User: How can a small helical protein grip a site that mixes aromatic and aliphatic side chains with charged ones? The target is 6,7-dimethyl-8-ribityllumazine synthase from Virgisporangium, and the binder has 65 residues.

Target: MSGWGQPEGASVDASGLRLGVVATRWHGVLVEQMLERARAAAKECGVADVLEARVSGSVELSVVAQALAGRCDAVVALGVVVRGDTAHFEYVCKSVTEGLTRVALDASTPVAHGVLTVDSIGQARDRAGFEDSREDKGWSATVAALEAAVTLRDLPA

Starting binder: SNNMSEFEKFFKYLRELGYLVKVEEVLKNPKIKKLLEKYSYEEIMSMSPEEVKSLMEKVKKILEA

The predicted pose of the binder on its target:
Amino acid sequence: MSGWGQPEGASVDASGLRLGVVATRWHGVLVEQMLERARAAAKECGVADVLEARVSGSVELSVVAQALAGRCDAVVALGVVVRGDTAHFEYVCKSVTEGLTRVALDASTPVAHGVLTVDSIGQARDRAGFEDSREDKGWSATVAALEAAVTLRDLPA
Amino acid sequence: SNNMSEFEKFFKYLRELGYLVKVEEVLKNPKIKKLLEKYSYEEIMSMSPEEVKSLMEKVKKILEA
């Protein structure tokens, strides 16, 4: 994958759906890139209605994601947790994952985990969707959330 | 001192992100130290790419003076 020029990411027709995006301010360079990729993916999927919110750090993502899930058809949470940023790396990663999963199930609303949990800044950069990144987490998480929302919408009554 | 440890982490972080920064030269310059005292570590780590670009332009001007 790395070094092979990546085609534009997958998309889905999500016209008419409302997307919520909550992103941390912490690690602003990385998170702003992922946010731009999420916006691009939403546009590619036909989403015109995007509700964005910002929080200080990753542990604050879940409560805002909960509010967005009540207002939107799909939610994406964006952030970065780097081993060494906090004495409690594993606790923060677990807290974020468990919180976002609970929000999704409680609200019956897709909440994509676009939080990079990594050992180094280089790993995070490689997944944040810069031109030379191997992965595009902001894009892929957004498409995944919208795909799930379309699936939920299309389930028979 | 303690703040300089945090600023060292910040500039190493920027270098890992691809910014051209000579970390040791930046950290020992008194005018750059004074510039950085305006910020907490949380503030500089939360900067957008545009804010980082602006900061690095100021750093560059100080180093070239």

Expert: It must cover nonpolar surface while giving nearby polar groups partners or room for water. The target offers a loop carrying R25, W26 and H27, helical residues V29, L30, E32, I121 and R125, and S56 in another loop. The binder starts with helix 1, helix 4 and the residues just beyond against this surface. All structures and effects here are computed by modelling, and none is measured.

User: What happens with E16W and M45V in the binder?

Expert: The pair gives a large predicted loss. E16 lay against target I121, while M45 touched W26 and H27 and formed backbone hydrogen bonds with H27 and G28. The variant has no reliable placement on the target, and either substitution could be responsible.

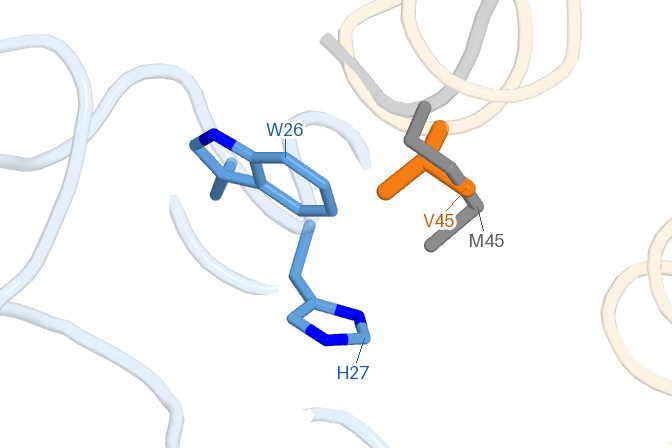
M45V beside target W26 and H27, with the old side chain gray, the new one orange and target residues blue. The close-ups each come from a single predicted structure, whose polar contacts are dashed; the description keeps to bonds found in a majority of the models.

User: What about L20D with S48G, both in loops?

Expert: Predicted binding is improved, and this becomes the working design. Position 20 has no lasting target contact either way. S48 rested against target E32, whereas glycine only grazes G28, V29 and E32, and binder V52 now reaches V29. Glycine may let the loop settle closer, though the two substitutions cannot be separated.

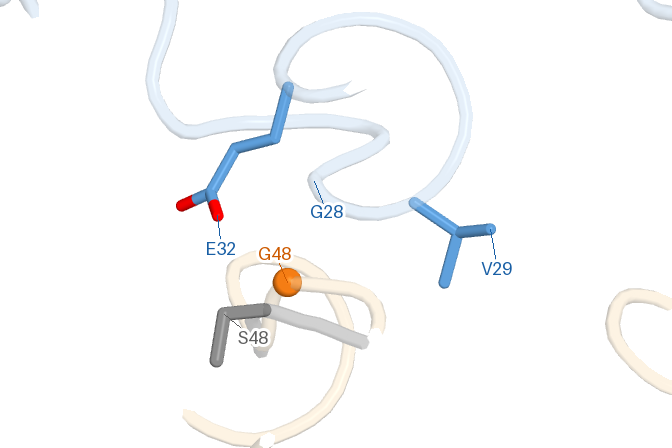
S48G near target G28, V29 and E32.

User: And S46N with G48S?

Expert: Predicted affinity is lower, so neither is kept. N46 touches target R25 as serine did, and S48 returns to E32. Elsewhere, binder Y13 loses H27, L17 stops leaning on R125, and E42 loses its hydrogen bond to S56. This suggests that one or both substitutions shift the binder's seating.

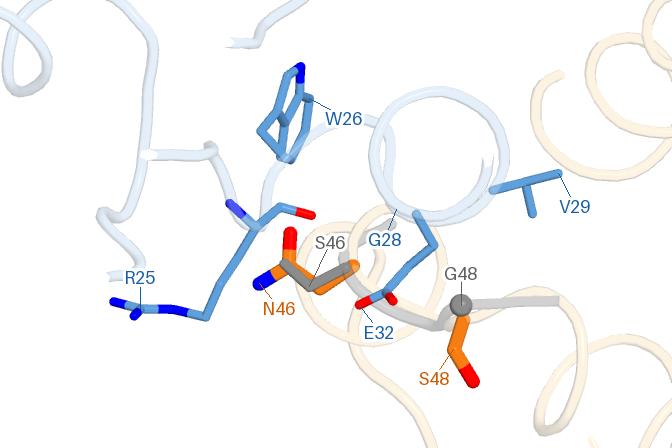
S46N and G48S with target R25, W26, G28, V29 and E32.

User: What does L17E do in helix 1?

Expert: It is predicted to be strongly deleterious. Leucine nestled among target V29, L30, I121 and R125, and with glutamate no dependable complex emerges. Burying a charge in this largely nonpolar patch probably costs more than the nearby arginine can repay.

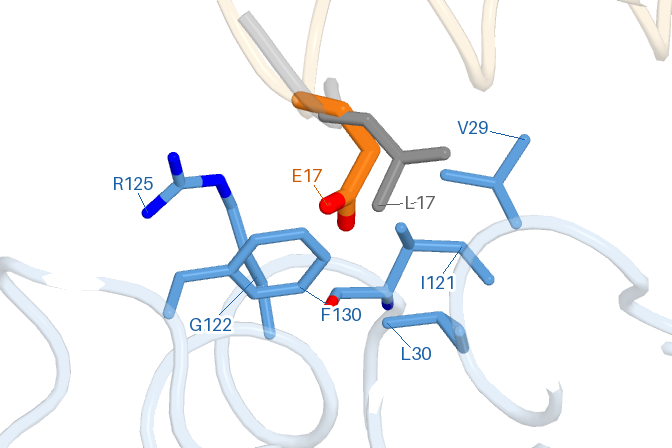
L17E laid onto the earlier design's pose, with target V29, L30, I121, G122, R125 and F130.

User: And L17V?

Expert: This is a predicted gain, and it joins the working design. Valine keeps target V29 and L30 and the backbone hydrogen bond to R125, but gives up nonpolar contact with I121 and R125. Binder Y13 now reaches L30, and Y19 reaches V29. The shorter, still hydrophobic side chain may let its neighbours draw closer.

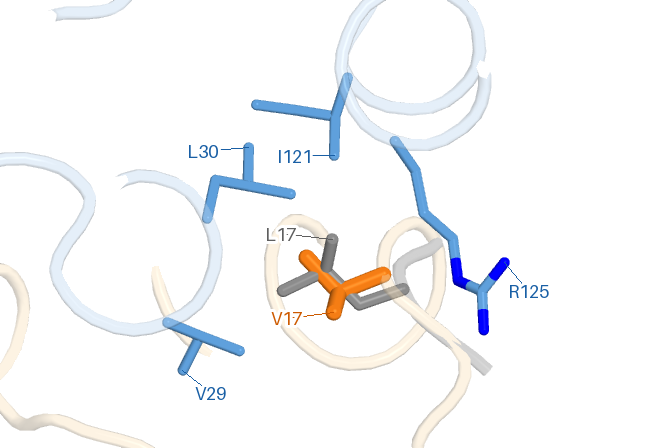
L17V among target V29, L30, I121 and R125.

User: How does I44L fare in helix 4?

Expert: Predicted affinity is higher, and L44 is carried forward. Neither residue consistently touches the target, and binder Y13 loses its contact with L30, so the contacts do not explain the gain. Leucine's greater preference for helices might contribute.

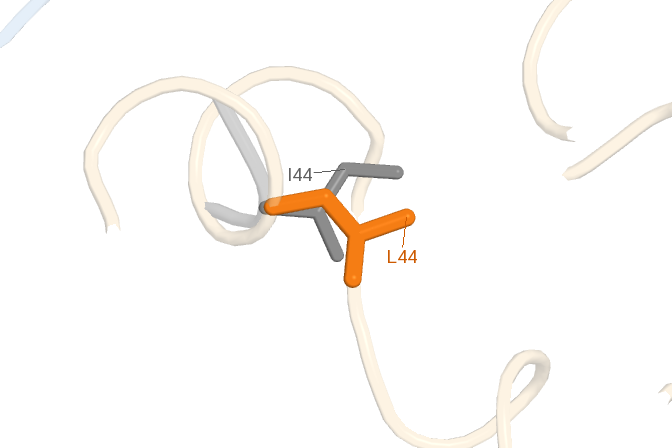
I44L, with no target residue close enough to be drawn.

User: What about Y13W with M45V?

Expert: Predicted binding is sharply reduced, and both are dropped. Y13 lay against target H27 and I121 and hydrogen-bonded to the V29 backbone, while M45 touched W26 and bonded through its backbone to H27 and G28. The variant finds no convincing position, and this step alone cannot apportion the loss.

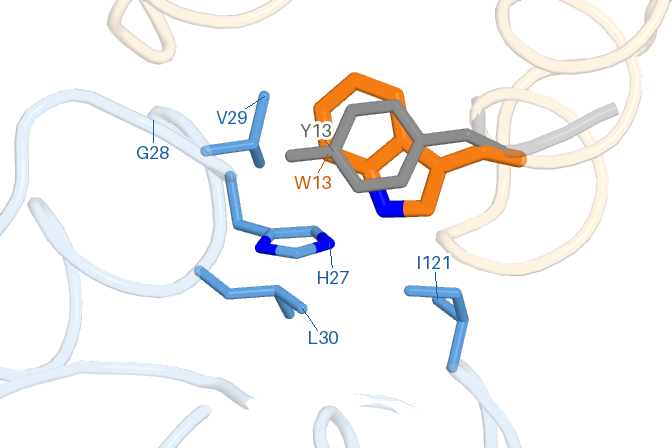
Y13W laid onto the earlier design's pose, with target H27, G28, V29, L30 and I121.

User: What comes of Y19I with E43K?

Expert: The pair is predicted to be neutral and is not adopted. Position 19 loses its contact with target V29, while binder Y13 gains one there, perhaps compensating. Position 43 stays off the interface.

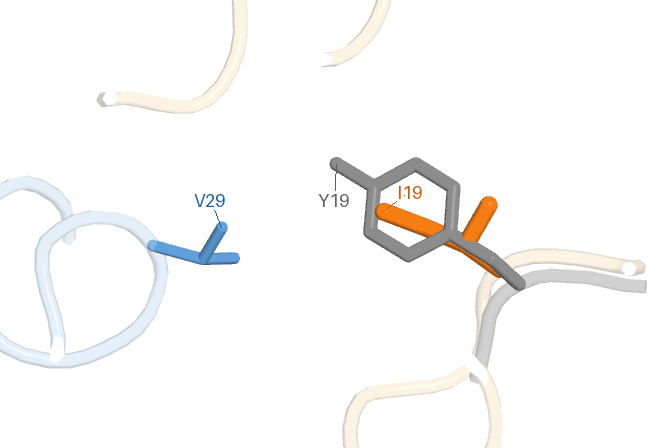
Y19I near target V29.

User: And E43K alone?

Expert: Predicted binding is essentially unchanged, so E43 stays. Neither side chain holds a target contact. This also suggests that Y19I was close to neutral in the previous step.

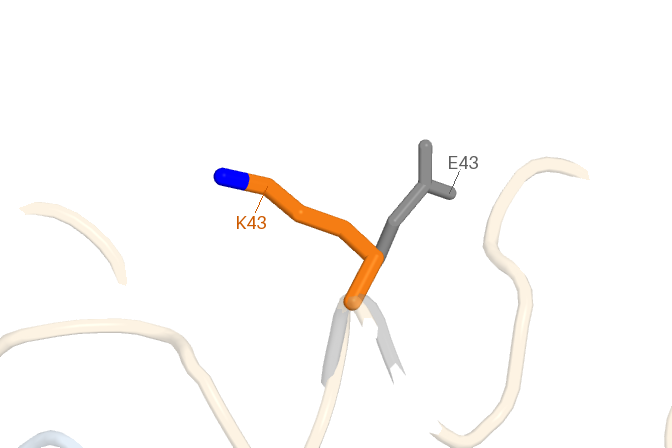
E43K, with no target residue near enough to show.

User: What do Y19V and M47E do?

Expert: They bring a predicted loss and are set aside. Position 19 again loses target V29 as Y13 gains it, and E47 keeps methionine's backbone hydrogen bond to V29. Binder E51 now lies close to target E32. Repulsion between these acids is a plausible cause, although neither substitution is isolated.

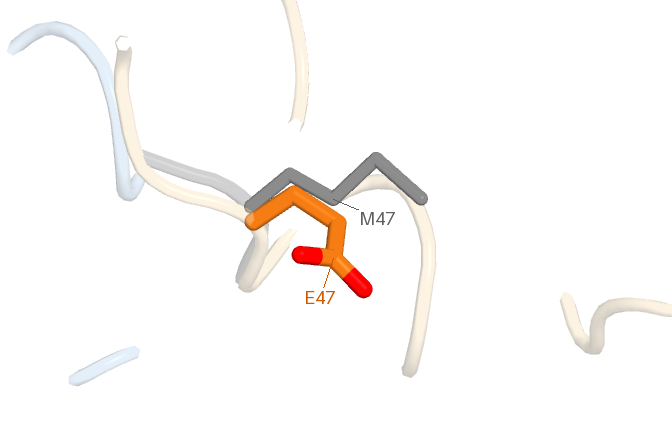
M47E, with no target residue within drawing range.

User: What about Y13W by itself?

Expert: The predicted loss is large, with no trustworthy bound arrangement, so Y13 stays. Tyrosine fits against target H27 and I121 while hydrogen-bonding to the V29 backbone. Tryptophan is bulkier and lacks the hydroxyl, so it probably cannot do both. This substitution suffices to explain the earlier loss alongside M45V.

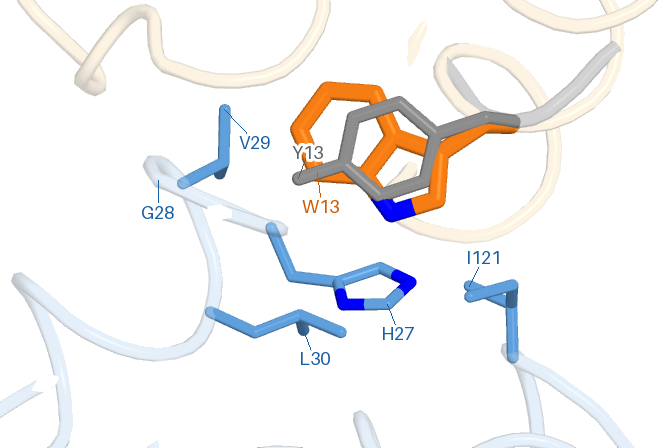
Y13W alone, laid onto the earlier design's pose, with target H27, G28, V29, L30 and I121.

User: Does E50K in helix 5 matter?

Expert: It is predicted to be neutral and is not kept. Neither residue engages the target, so the reversed charge presumably faces water.

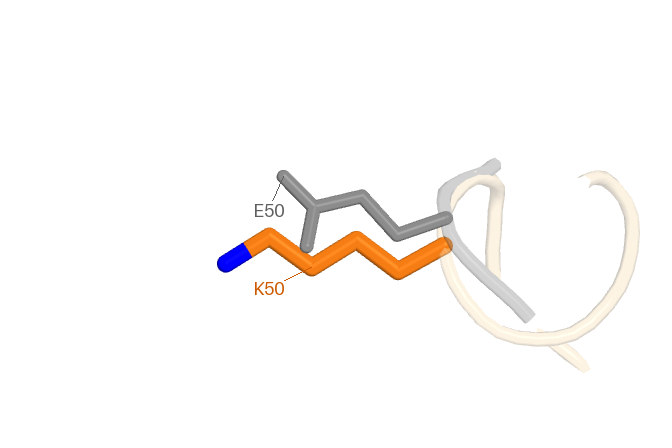
E50K, with no target residue close enough to appear.

User: And K12R in helix 1?

Expert: Predicted affinity is about the same, and K12 remains. The positive charge is conserved, and neither side chain settles on the target.

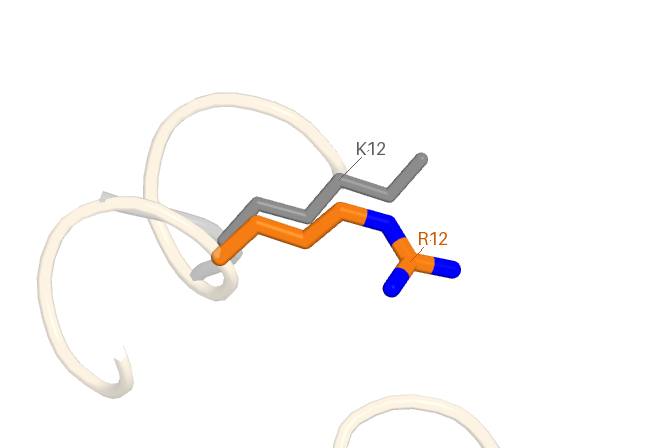
K12R, with no target residue near enough to be drawn.

User: What about E64G, near the C terminus?

Expert: Predicted binding is unchanged, so the working design stands. Neither residue has a lasting target contact, and glycine's tendency to fray a helix probably matters little at its end.

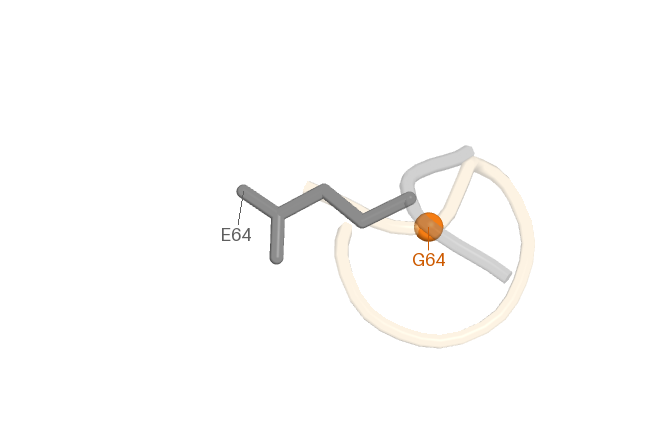
E64G, with no target residue in range.

User: How does F7H fare?

Expert: This too is predicted to be neutral, and F7 stays. Both rings are off the interface, though that does not establish that the binder would fold equally well with the more polar one.

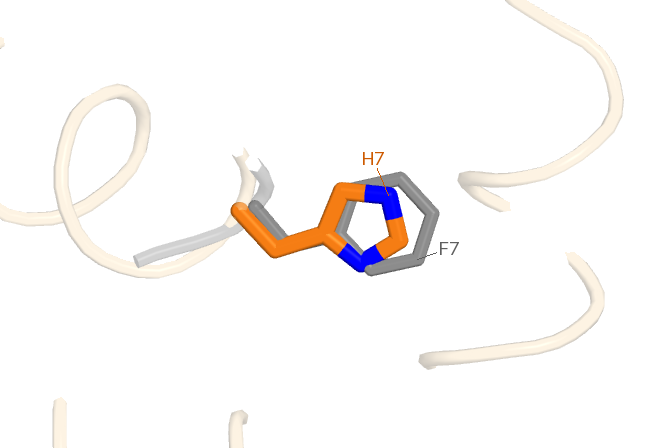
F7H, with no target residue close enough to show.

User: What does V17A do?

Expert: Predicted affinity is far lower, and V17 is retained. Valine covered target V29 and L30, whereas the alanine variant cannot be placed reliably. A methyl group probably leaves the patch underfilled. With leucine and glutamate also considered, the position appears to need a medium-sized nonpolar side chain.

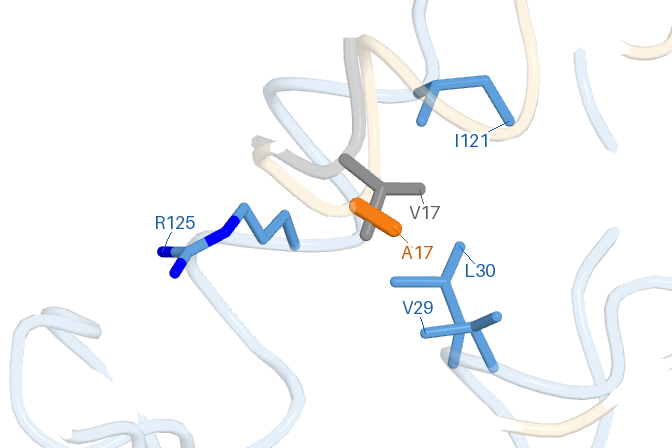
V17A laid onto the earlier design's pose, with target V29, L30, I121 and R125.

User: And E16I with V52A?

Expert: Together they leave predicted binding about unchanged and are not adopted. I16 still touches target I121 but loses glutamate's hydrogen bond to that residue's backbone, and it takes over the backbone bond to R125 from V17. A52 only brushes V29, while binder Y13 regains L30. These shifts may offset one another.

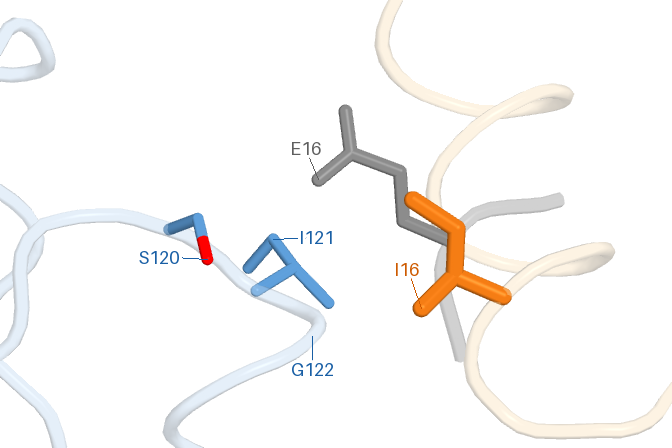
E16I beside target S120, I121 and G122.

User: What about Y41G with E42I in helix 4?

Expert: The pair is predicted to be deleterious, and neither is kept. Glycine gives up most of tyrosine's contact with target W26. I42 still touches W26 but cannot make glutamate's hydrogen bond to S56. Binder Y13 gains L30, evidently without compensating. Lost ring contact, the lost bond or a loosened helix could each contribute.

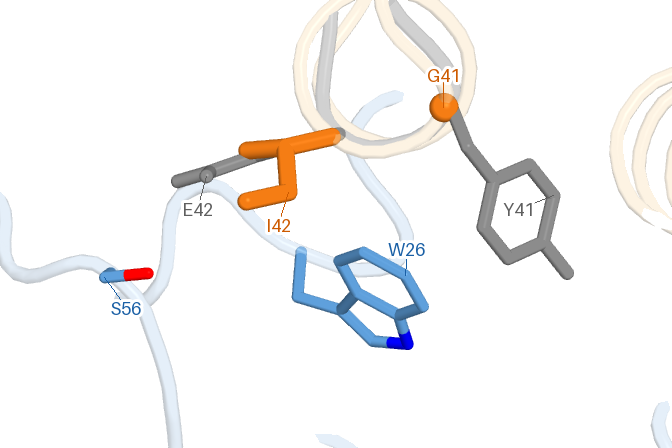
E42I and Y41G with target W26 and S56.

User: Which design is best overall?

Expert: It is the working design carrying L17V, L20D, I44L and S48G. Its predicted binding is greatly improved over the start, and its interface is modelled with confidence.

Final binder: SNNMSEFEKFFKYLREVGYDVKVEEVLKNPKIKKLLEKYSYEELMSMGPEEVKSLMEKVKKILEA

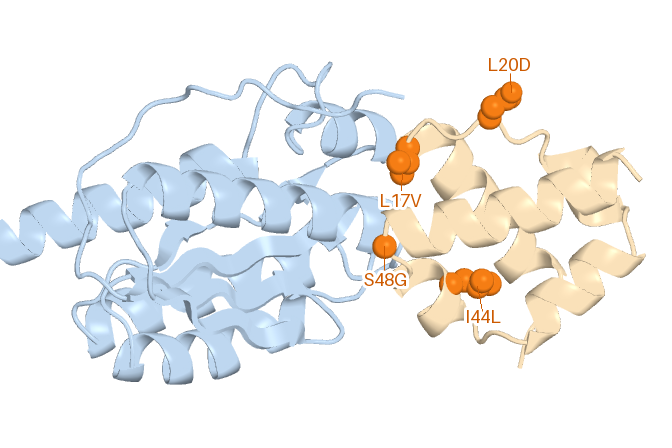
The whole final complex, with the target pale blue, the binder pale orange and side chains that differ from the start as orange spheres.

User: What does this target want from a binder?

Expert: The clearest predicted preferences are in helix 1: tyrosine at binder position 13, against target H27 and I121 and bonded to the V29 backbone, and valine at 17, covering V29 and L30. Leucine at 17 is less favored. The predictions argue strongly against tryptophan at 13 and alanine or glutamate at 17.

They also favor keeping binder Y41, E42 and M45 around target W26, with E42 bonded to S56, though these were changed only in paired substitutions. The backbones of M45 and M47 bond to target H27, G28 and V29, while binder S46 meets R25 and P49 meets V29 and E32. G48 and D20 are favored as a pair, and L44 without direct contact. Bringing acidic side chains near target E32 looks best avoided. Binder positions 16, 19 and 52 touch the target but appear more forgiving, and the substitutions tried at 7, 12, 43, 50 and 64 make little predicted difference.